Interviewer: A phenylalanine juts from a helix of our target, the hydrogenase maturation factor HypA from Vibrio sp. vnigr-6D03.

The target reads: MHEMSICESIVQTLDQQAQQQSFSRVKTVCLEIGQLASVEIDALTFCFDVVANDTIAHGAELVIERVAGSAWCEPCQRTVALEARYSPCQYCGSFGLLLTGGDEMRIKEVEVN

The starting minibinder reads: RRLPFDNDGDGALYDEAFEEMDEFFNSFLRYALRRIRRLKRDGRDDDDLERAYDALRRFVESFRRLRREFFRLRRD

Predicted starting complex, target first:
Amino acid sequence: MHEMSICESIVQTLDQQAQQQSFSRVKTVCLEIGQLASVEIDALTFCFDVVANDTIAHGAELVIERVAGSAWCEPCQRTVALEARYSPCQYCGSFGLLLTGGDEMRIKEVEVN
Amino acid sequence: RRLPFDNDGDGALYDEAFEEMDEFFNSFLRYALRRIRRLKRDGRDDDDLERAYDALRRFVESFRRLRREFFRLRRD
């Protein structure tokens, strides 16, 4: 994921939703960003301030909620925590786990007028 | 009022990019922010740091314009 592209997508989505849900100002944008998503939060926040400047989200607070990494381990038949995308299972050492969480990139909610 | 977004629909963020150009830009942005933070740790004056952040903001704005032009030219 690229921080600039993400910020462009945010403001496009907010513009679309403003027409559907009848709001004209965004005060807060709450994002879910997985810990396994390749996004630097400082860079994302900096870009958002710039990209939002001429939109209904001008001056909006960007709130980041991190989502812990998790994956299904087939040999263990359980979901295990995952600190890095390609790490082996901490219990059996298997690779190629099926991600079940931690790669999220989405708007969770917004605060509007 | 708070407006929740759907996990499977309207909350999803899309990454359609000029992969190589955006990778270069984001790598530079990350480097520049780390460099400014290092200058802050080294005791640089707050006014100097703000001037550096302002210059970086203008750089981001310029890249955004260039990116829009490349999207326009690709579609033409």
């Amino acid at each position: 994921m690229h921080e600039m592209s993400i910020c462009e997508s945010i403001v496009q989505t907010l513009d679309q939703q403003a027409q559907q849900q009848s709001f004209s100002r965004v005060k807060t944008v709450c994002l879910e960003i997985g810990q396994l998503a390749s996004v630097e939060i400082d860079a994302l926040t900096f870009c958002f301030d710039v990209v939002a400047n001429d939109t209904i989200a001008h001056g909006a607070e960007l709130v980041i909620e991190r989502v812990a990494g998790s994956a299904w381990c087939e040999p263990c038949q359980r979901t295990v925590a995952l600190e890095a995308r390609y790490s082996p299972c901490q219990y059996c050492g298997s690779f190629g786990l099926l991600l079940t969480g931690g790669d999220e990139m989405r708007i969770k909610e917004v605060e509007v007028n | 009022r708070r407006l929740p977004f759907d996990n499977d629909g309207d909350g999803a963020l899309y990454d359609e990019a000029f992969e190589e150009m955006d990778e270069f830009f984001n790598s530079f942005l990350r480097y520049a922010l780390r460099r400014i933070r290092r200058l802050k740790r080294d005791g640089r004056d707050d006014d100097d740091l703000e001037r550096a952040y302002d210059a970086l903001r203008r750089f981001v704005e310029s890249f955004r314009r260039l990116r829009r032009e490349f999207f326009r030219l690709r579609r033409d």

How do they meet?

Designer: The binder's two helices flank that residue, the target's Phe46, while its opening strand and loop follow a target strand. All structures and outcomes here are predicted by computer, not measured.

Interviewer: The first round changes the binder's arginine 30 to phenylalanine, tyrosine 53 to phenylalanine and arginine 67 to tyrosine. What did they touch?

Designer: On the target, Arg30 paired with Glu3 and Glu40, Tyr53 grazed Phe46, and Arg67 hydrogen-bonded to Ser5. The combination is predicted to be very damaging, leaving no reliable pose. Aromatic rings may suit those polar partners poorly.

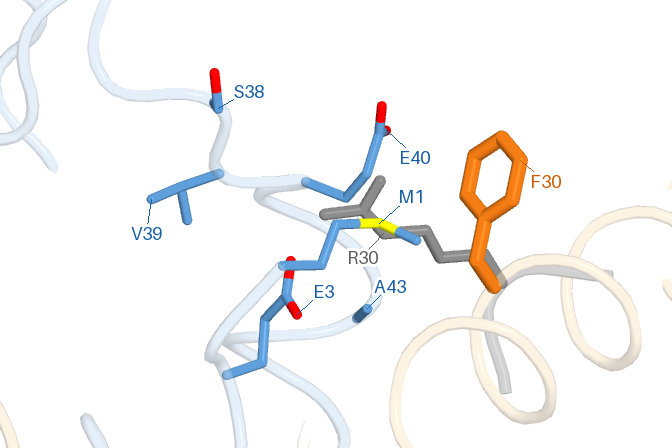
Arginine 30 to phenylalanine near the target's Glu3 and Glu40, with the old side chain gray, the new orange and target residues blue. Only one of the repeated predictions is pictured each time, with dashes for its possible hydrogen bonds; only those that persist from model to model count as bonds in the text.

Interviewer: And arginine 1 to alanine, leucine 13 to glutamine and valine 60 to proline?

Designer: Arg1 contacted the target's Gln21 and Val112, Leu13 nestled against Ile10, Met105 and Ile107, and Val60 against Phe46 and Val50. Predicted affinity decreases. Ala1 keeps only a backbone bond, Gln13 disengages, and Pro60 still packs. Lost hydrophobic burial or helix strain from proline could be responsible.

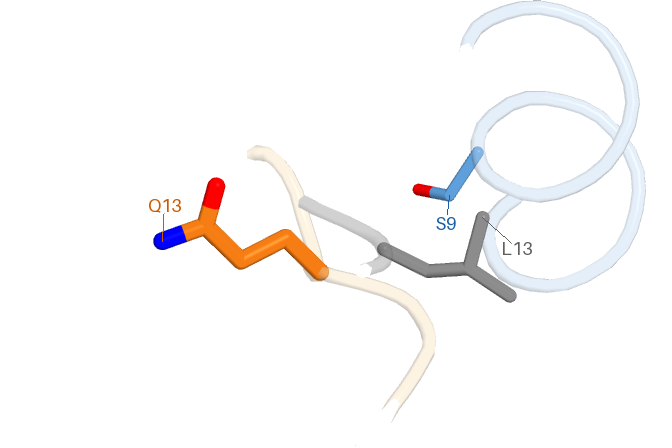
Leucine 13 to glutamine near the target's Ser9, with the old binder superimposed on the new pose.

Interviewer: What about arginine 37 to tyrosine?

Designer: Arg37 formed a salt bridge with the target's Asp42. The replacement is predicted to be advantageous and is kept. Tyr37 has no steady contact, though the binder's Glu19 gains a hydrogen bond to the target's His2. The contacts don't clearly explain the gain.

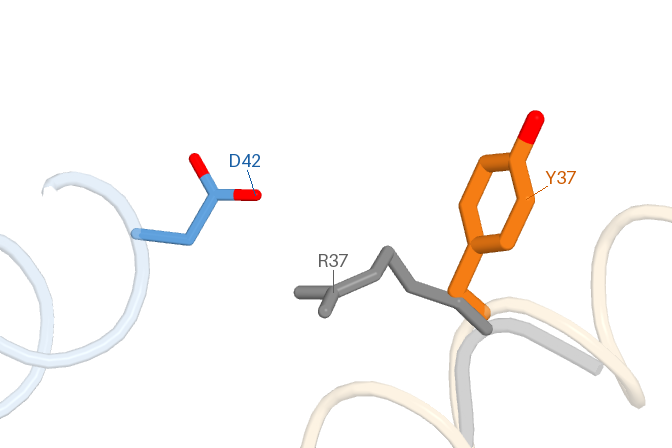
Arginine 37 to tyrosine beside the target's Asp42.

Interviewer: Tyrosine 14 to aspartate, with arginine 57 to lysine?

Designer: Tyr14 touched the target's Ser9 and Gln12; Arg57 lay on Phe46 and Val50. This scores far below the best design so far. Lys57 preserves the packing and pairs with the target's Asp49, but Asp14 barely engages and the loop loses bonds to Arg106 and Ile107. I suspect the loop disturbance.

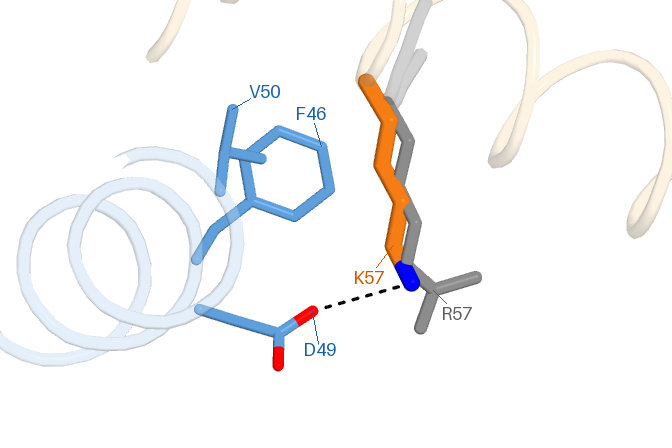
Arginine 57 to lysine near the target's Phe46, Asp49 and Val50.

Interviewer: Glutamate 19 to aspartate and asparagine 26 to serine?

Designer: Both contacted the target's His2, and Asn26 also bonded to Glu3. The pair is predicted to strengthen binding and carries forward. Asp19 lets go, Ser26 keeps a bond to Glu3, and the binder's Phe18 settles on His2. Shorter side chains may fit better here.

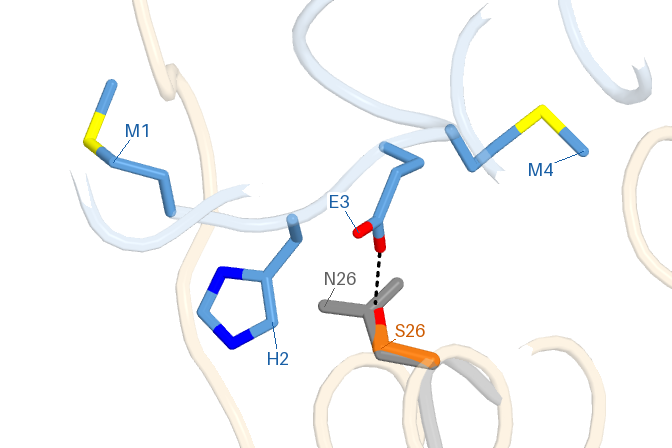
Asparagine 26 to serine near the target's His2 and Glu3.

Interviewer: How does arginine 57 to glutamine fare?

Designer: Arg57 rested on the target's Phe46 and Val50, here also pairing with Asp49. Predicted affinity is about unchanged, so arginine stays. Gln57 packs without the salt bridge, suggesting that the charge is dispensable.

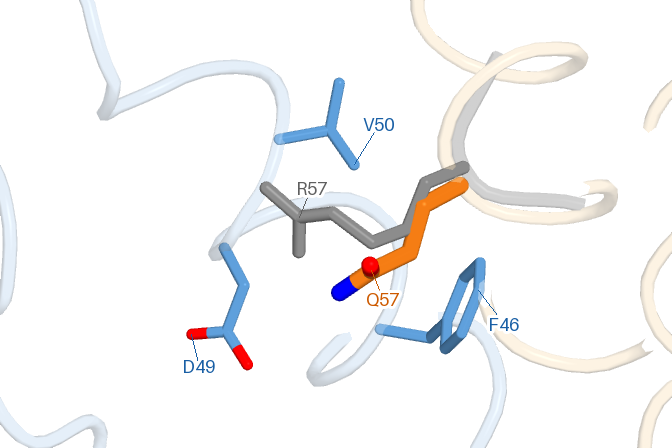
Arginine 57 to glutamine near the target's Phe46, Asp49 and Val50.

Interviewer: And leucine 13 to phenylalanine?

Designer: Leu13 sat among the target's Ser9, Ile10 and Met105 through Ile107. The replacement is predicted to weaken binding. Phe13 reaches Ile6 and Leu31 but loses Ser9 and a backbone bond to Met105. The pocket probably accommodates leucine's shape better than a ring.

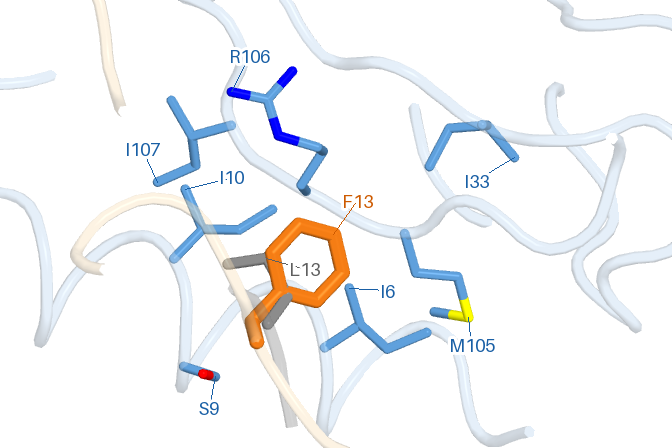
Leucine 13 to phenylalanine among the target's Ile6, Ile10, Met105 and Ile107.

Interviewer: Alanine 55 to arginine, leucine 56 to alanine and arginine 57 to lysine?

Designer: Ala55 had no steady contact, while Leu56 and Arg57 covered the target's Phe46. Together they are predicted to destabilize the complex severely, and no dependable pose emerges. Uncovering Phe46 is plausible, but this round cannot separate the causes.

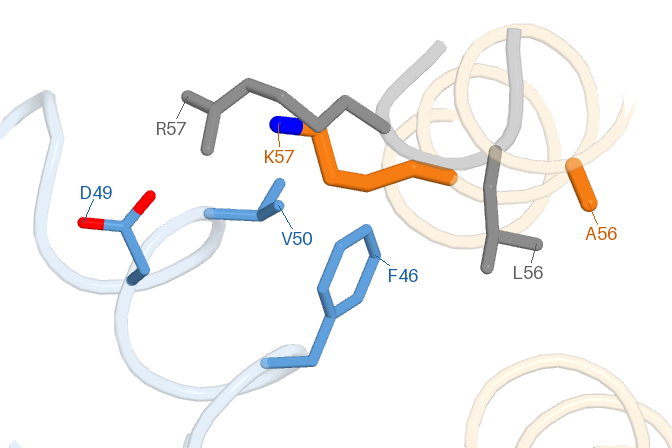
Leucine 56 to alanine and arginine 57 to lysine near the target's Phe46, superimposed on the earlier pose.

Interviewer: What happens with aspartate 15 to phenylalanine?

Designer: Asp15 touched the target's Met1 and hydrogen-bonded to His2 and Ser5. The replacement is predicted to be tolerated, but isn't kept. Phe15 lies against Ser5, Ile6 and Ser9, so packing may offset the lost polar bonds.

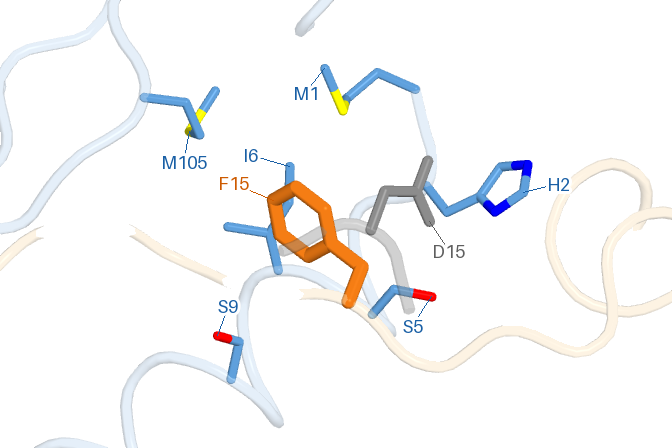
Aspartate 15 to phenylalanine near the target's His2, Ser5, Ile6 and Ser9.

Interviewer: Leucine 33 to arginine?

Designer: Leu33 pressed against the target's Ala43 and Phe46. Predicted affinity decreases sharply, with no trustworthy pose. This lone replacement likely forces a charge into a hydrophobic patch, which nearby target aspartates apparently cannot compensate for.

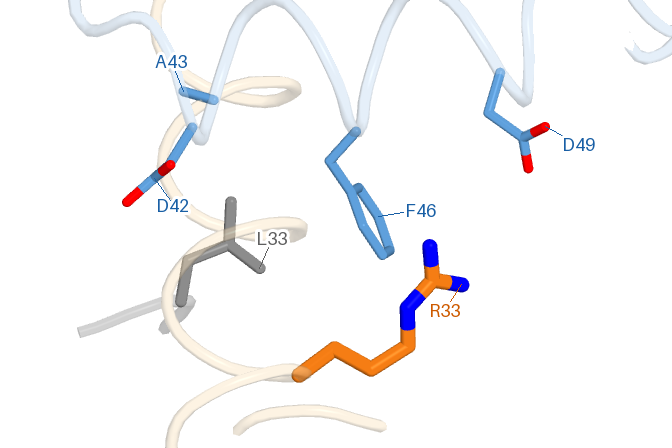
Leucine 33 to arginine near the target's Ala43 and Phe46, superimposed on the earlier pose.

Interviewer: Phenylalanine 5 to glycine and tyrosine 14 to phenylalanine?

Designer: Phe5 spanned the target's Gln17 and Ile107 through Val110; Tyr14's backbone bonded to Ser9. This scores below the best design so far. Phe14 finds the target's Met1 and Met105, but Gly5 retains only a backbone bond to Lys108. Losing the ring probably loosens the strand pairing.

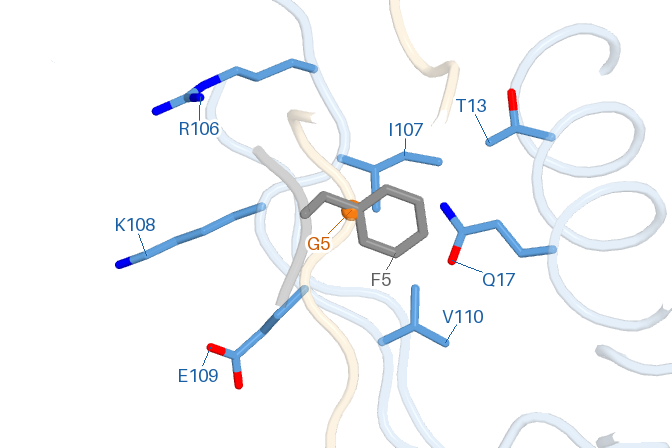
Phenylalanine 5 to glycine near the target's Gln17, Ile107 and Val110.

Interviewer: Glycine 11 to alanine, arginine 34 to lysine and tyrosine 53 to lysine?

Designer: Gly11 made a backbone bond with the target's Ile107, Arg34 paired with Glu40, and Tyr53 brushed Phe46. The set scores level with the best design so far and is dropped. Ala11 keeps its bond and touches the target's Arg106, Lys34 disengages, and Lys53 remains marginal. Gains and losses may cancel.

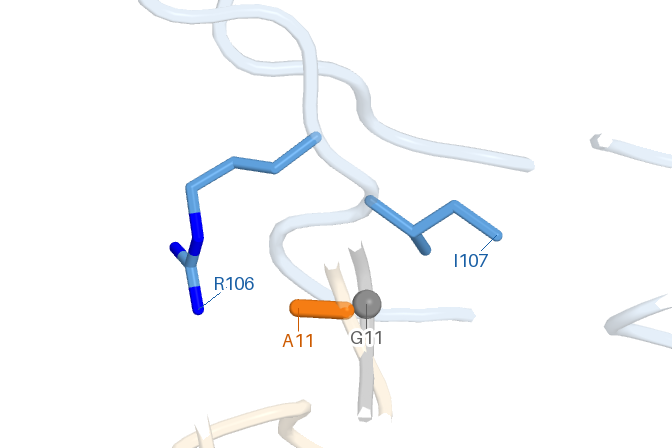
Glycine 11 to alanine beside the target's Arg106 and Ile107.

Interviewer: And aspartate 10 to arginine?

Designer: Asp10 only skimmed the target's Thr13 and Gln17. Reversing the charge is predicted to be tolerated, without displacing the best design so far. Arg10 also just skims them, along with Gln21, so this position probably contributes little.

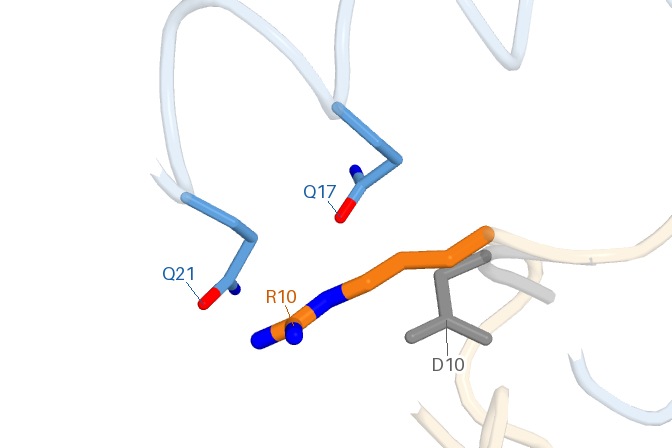
Aspartate 10 to arginine near the target's Gln17 and Gln21.

Interviewer: Phenylalanine 18 to leucine, leucine 56 to tryptophan and arginine 64 to isoleucine?

Designer: Phe18 touched the target's His2 and Leu56 its Phe46; Arg64 lay across Met4 and Val51, pairing with Glu8 and Asp54. These are predicted to weaken binding greatly, leaving no credible pose. Isoleucine cannot form those salt bridges and tryptophan may crowd Phe46, but neither effect is isolated.

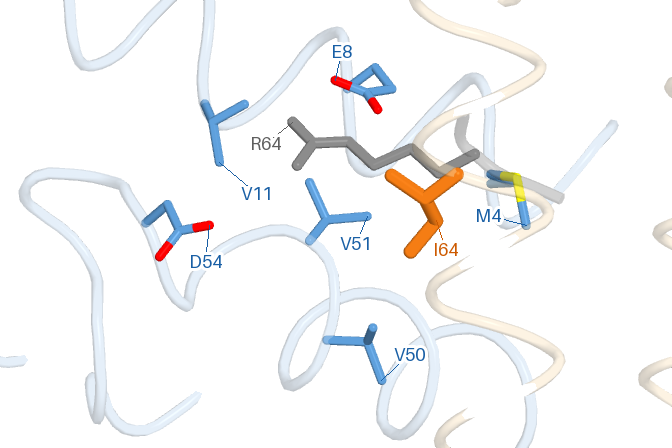
Arginine 64 to isoleucine near the target's Met4, Glu8, Val51 and Asp54.

Interviewer: Phenylalanine 5 to glycine, glycine 11 to arginine and leucine 13 to methionine?

Designer: All three made backbone bonds to the target's strand, with Phe5 and Leu13 also packing on Ile107. The combination is predicted to be damaging. Gly5 keeps its bond to the target's Lys108, Arg11 scarcely reaches Asp103 and Met105, and Met13 disengages. The loop seems to lose its hydrophobic anchors.

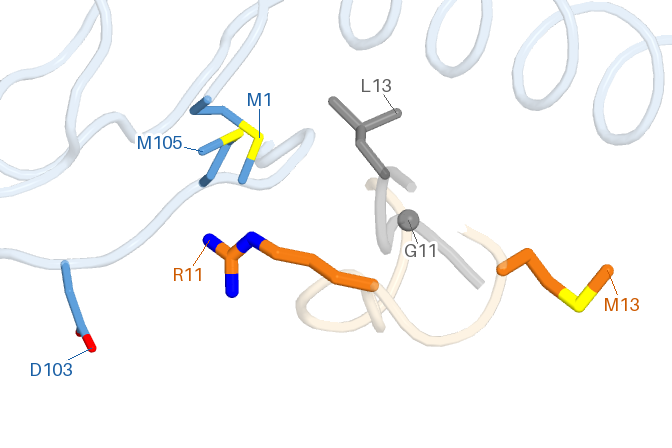
Glycine 11 to arginine and leucine 13 to methionine near the target's Asp103 and Met105, with the old binder superimposed on the new pose.

Interviewer: Phenylalanine 24 to glycine, phenylalanine 28 to arginine and tyrosine 53 to lysine?

Designer: Neither phenylalanine steadily touched the target, and Tyr53 grazed its Phe46. Predicted affinity increases, and all three are kept. The new residues engage no more than the old, though the binder's Arg68 gains a salt bridge to the target's Glu8. Any benefit seems indirect.

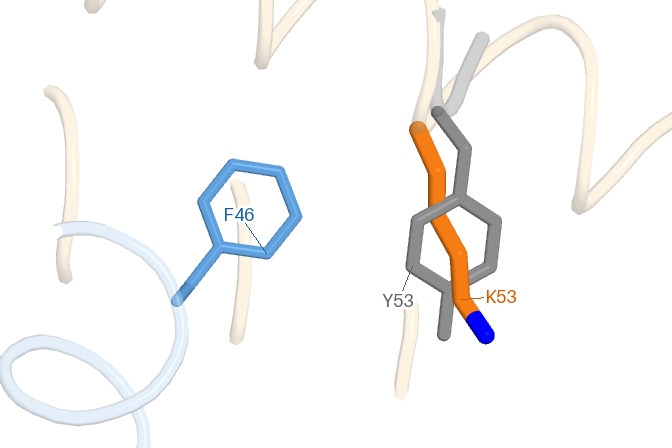
Tyrosine 53 to lysine near the target's Phe46.

Interviewer: Which design comes out best overall?

Designer: That one, which scores far above the start and has a confidently predicted interface. It carries Asp19, Gly24, Ser26, Arg28, Tyr37 and Lys53.

Its sequence is: RRLPFDNDGDGALYDEAFDEMDEGFSSRLRYALRRIYRLKRDGRDDDDLERAKDALRRFVESFRRLRREFFRLRRD

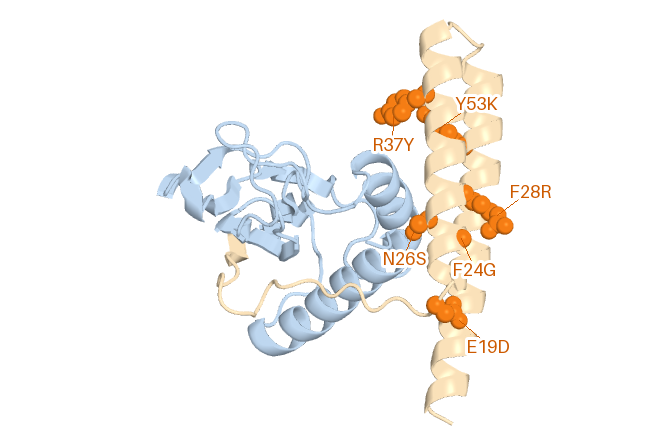
The final complex, with the target pale blue, the binder pale orange and changed side chains as orange spheres.

Interviewer: What does this target want from a binder?

Designer: The predictions favor hydrophobic cover for the target's Phe46 from the binder's Leu29, Leu33, Leu56 and Val60, plus a side chain at 57 that packs, charged or not. Along the target's strand, they favor backbone pairing supported by an aromatic at binder position 5 and leucine at 13. Binder arginines 30 and 64 complement acidic target residues, though their evidence comes from combined replacements. Positions 10 and 15 appear flexible. Avoid arginine at 33, phenylalanine at 13 and, less certainly, glycine at 5 or large size changes at 56.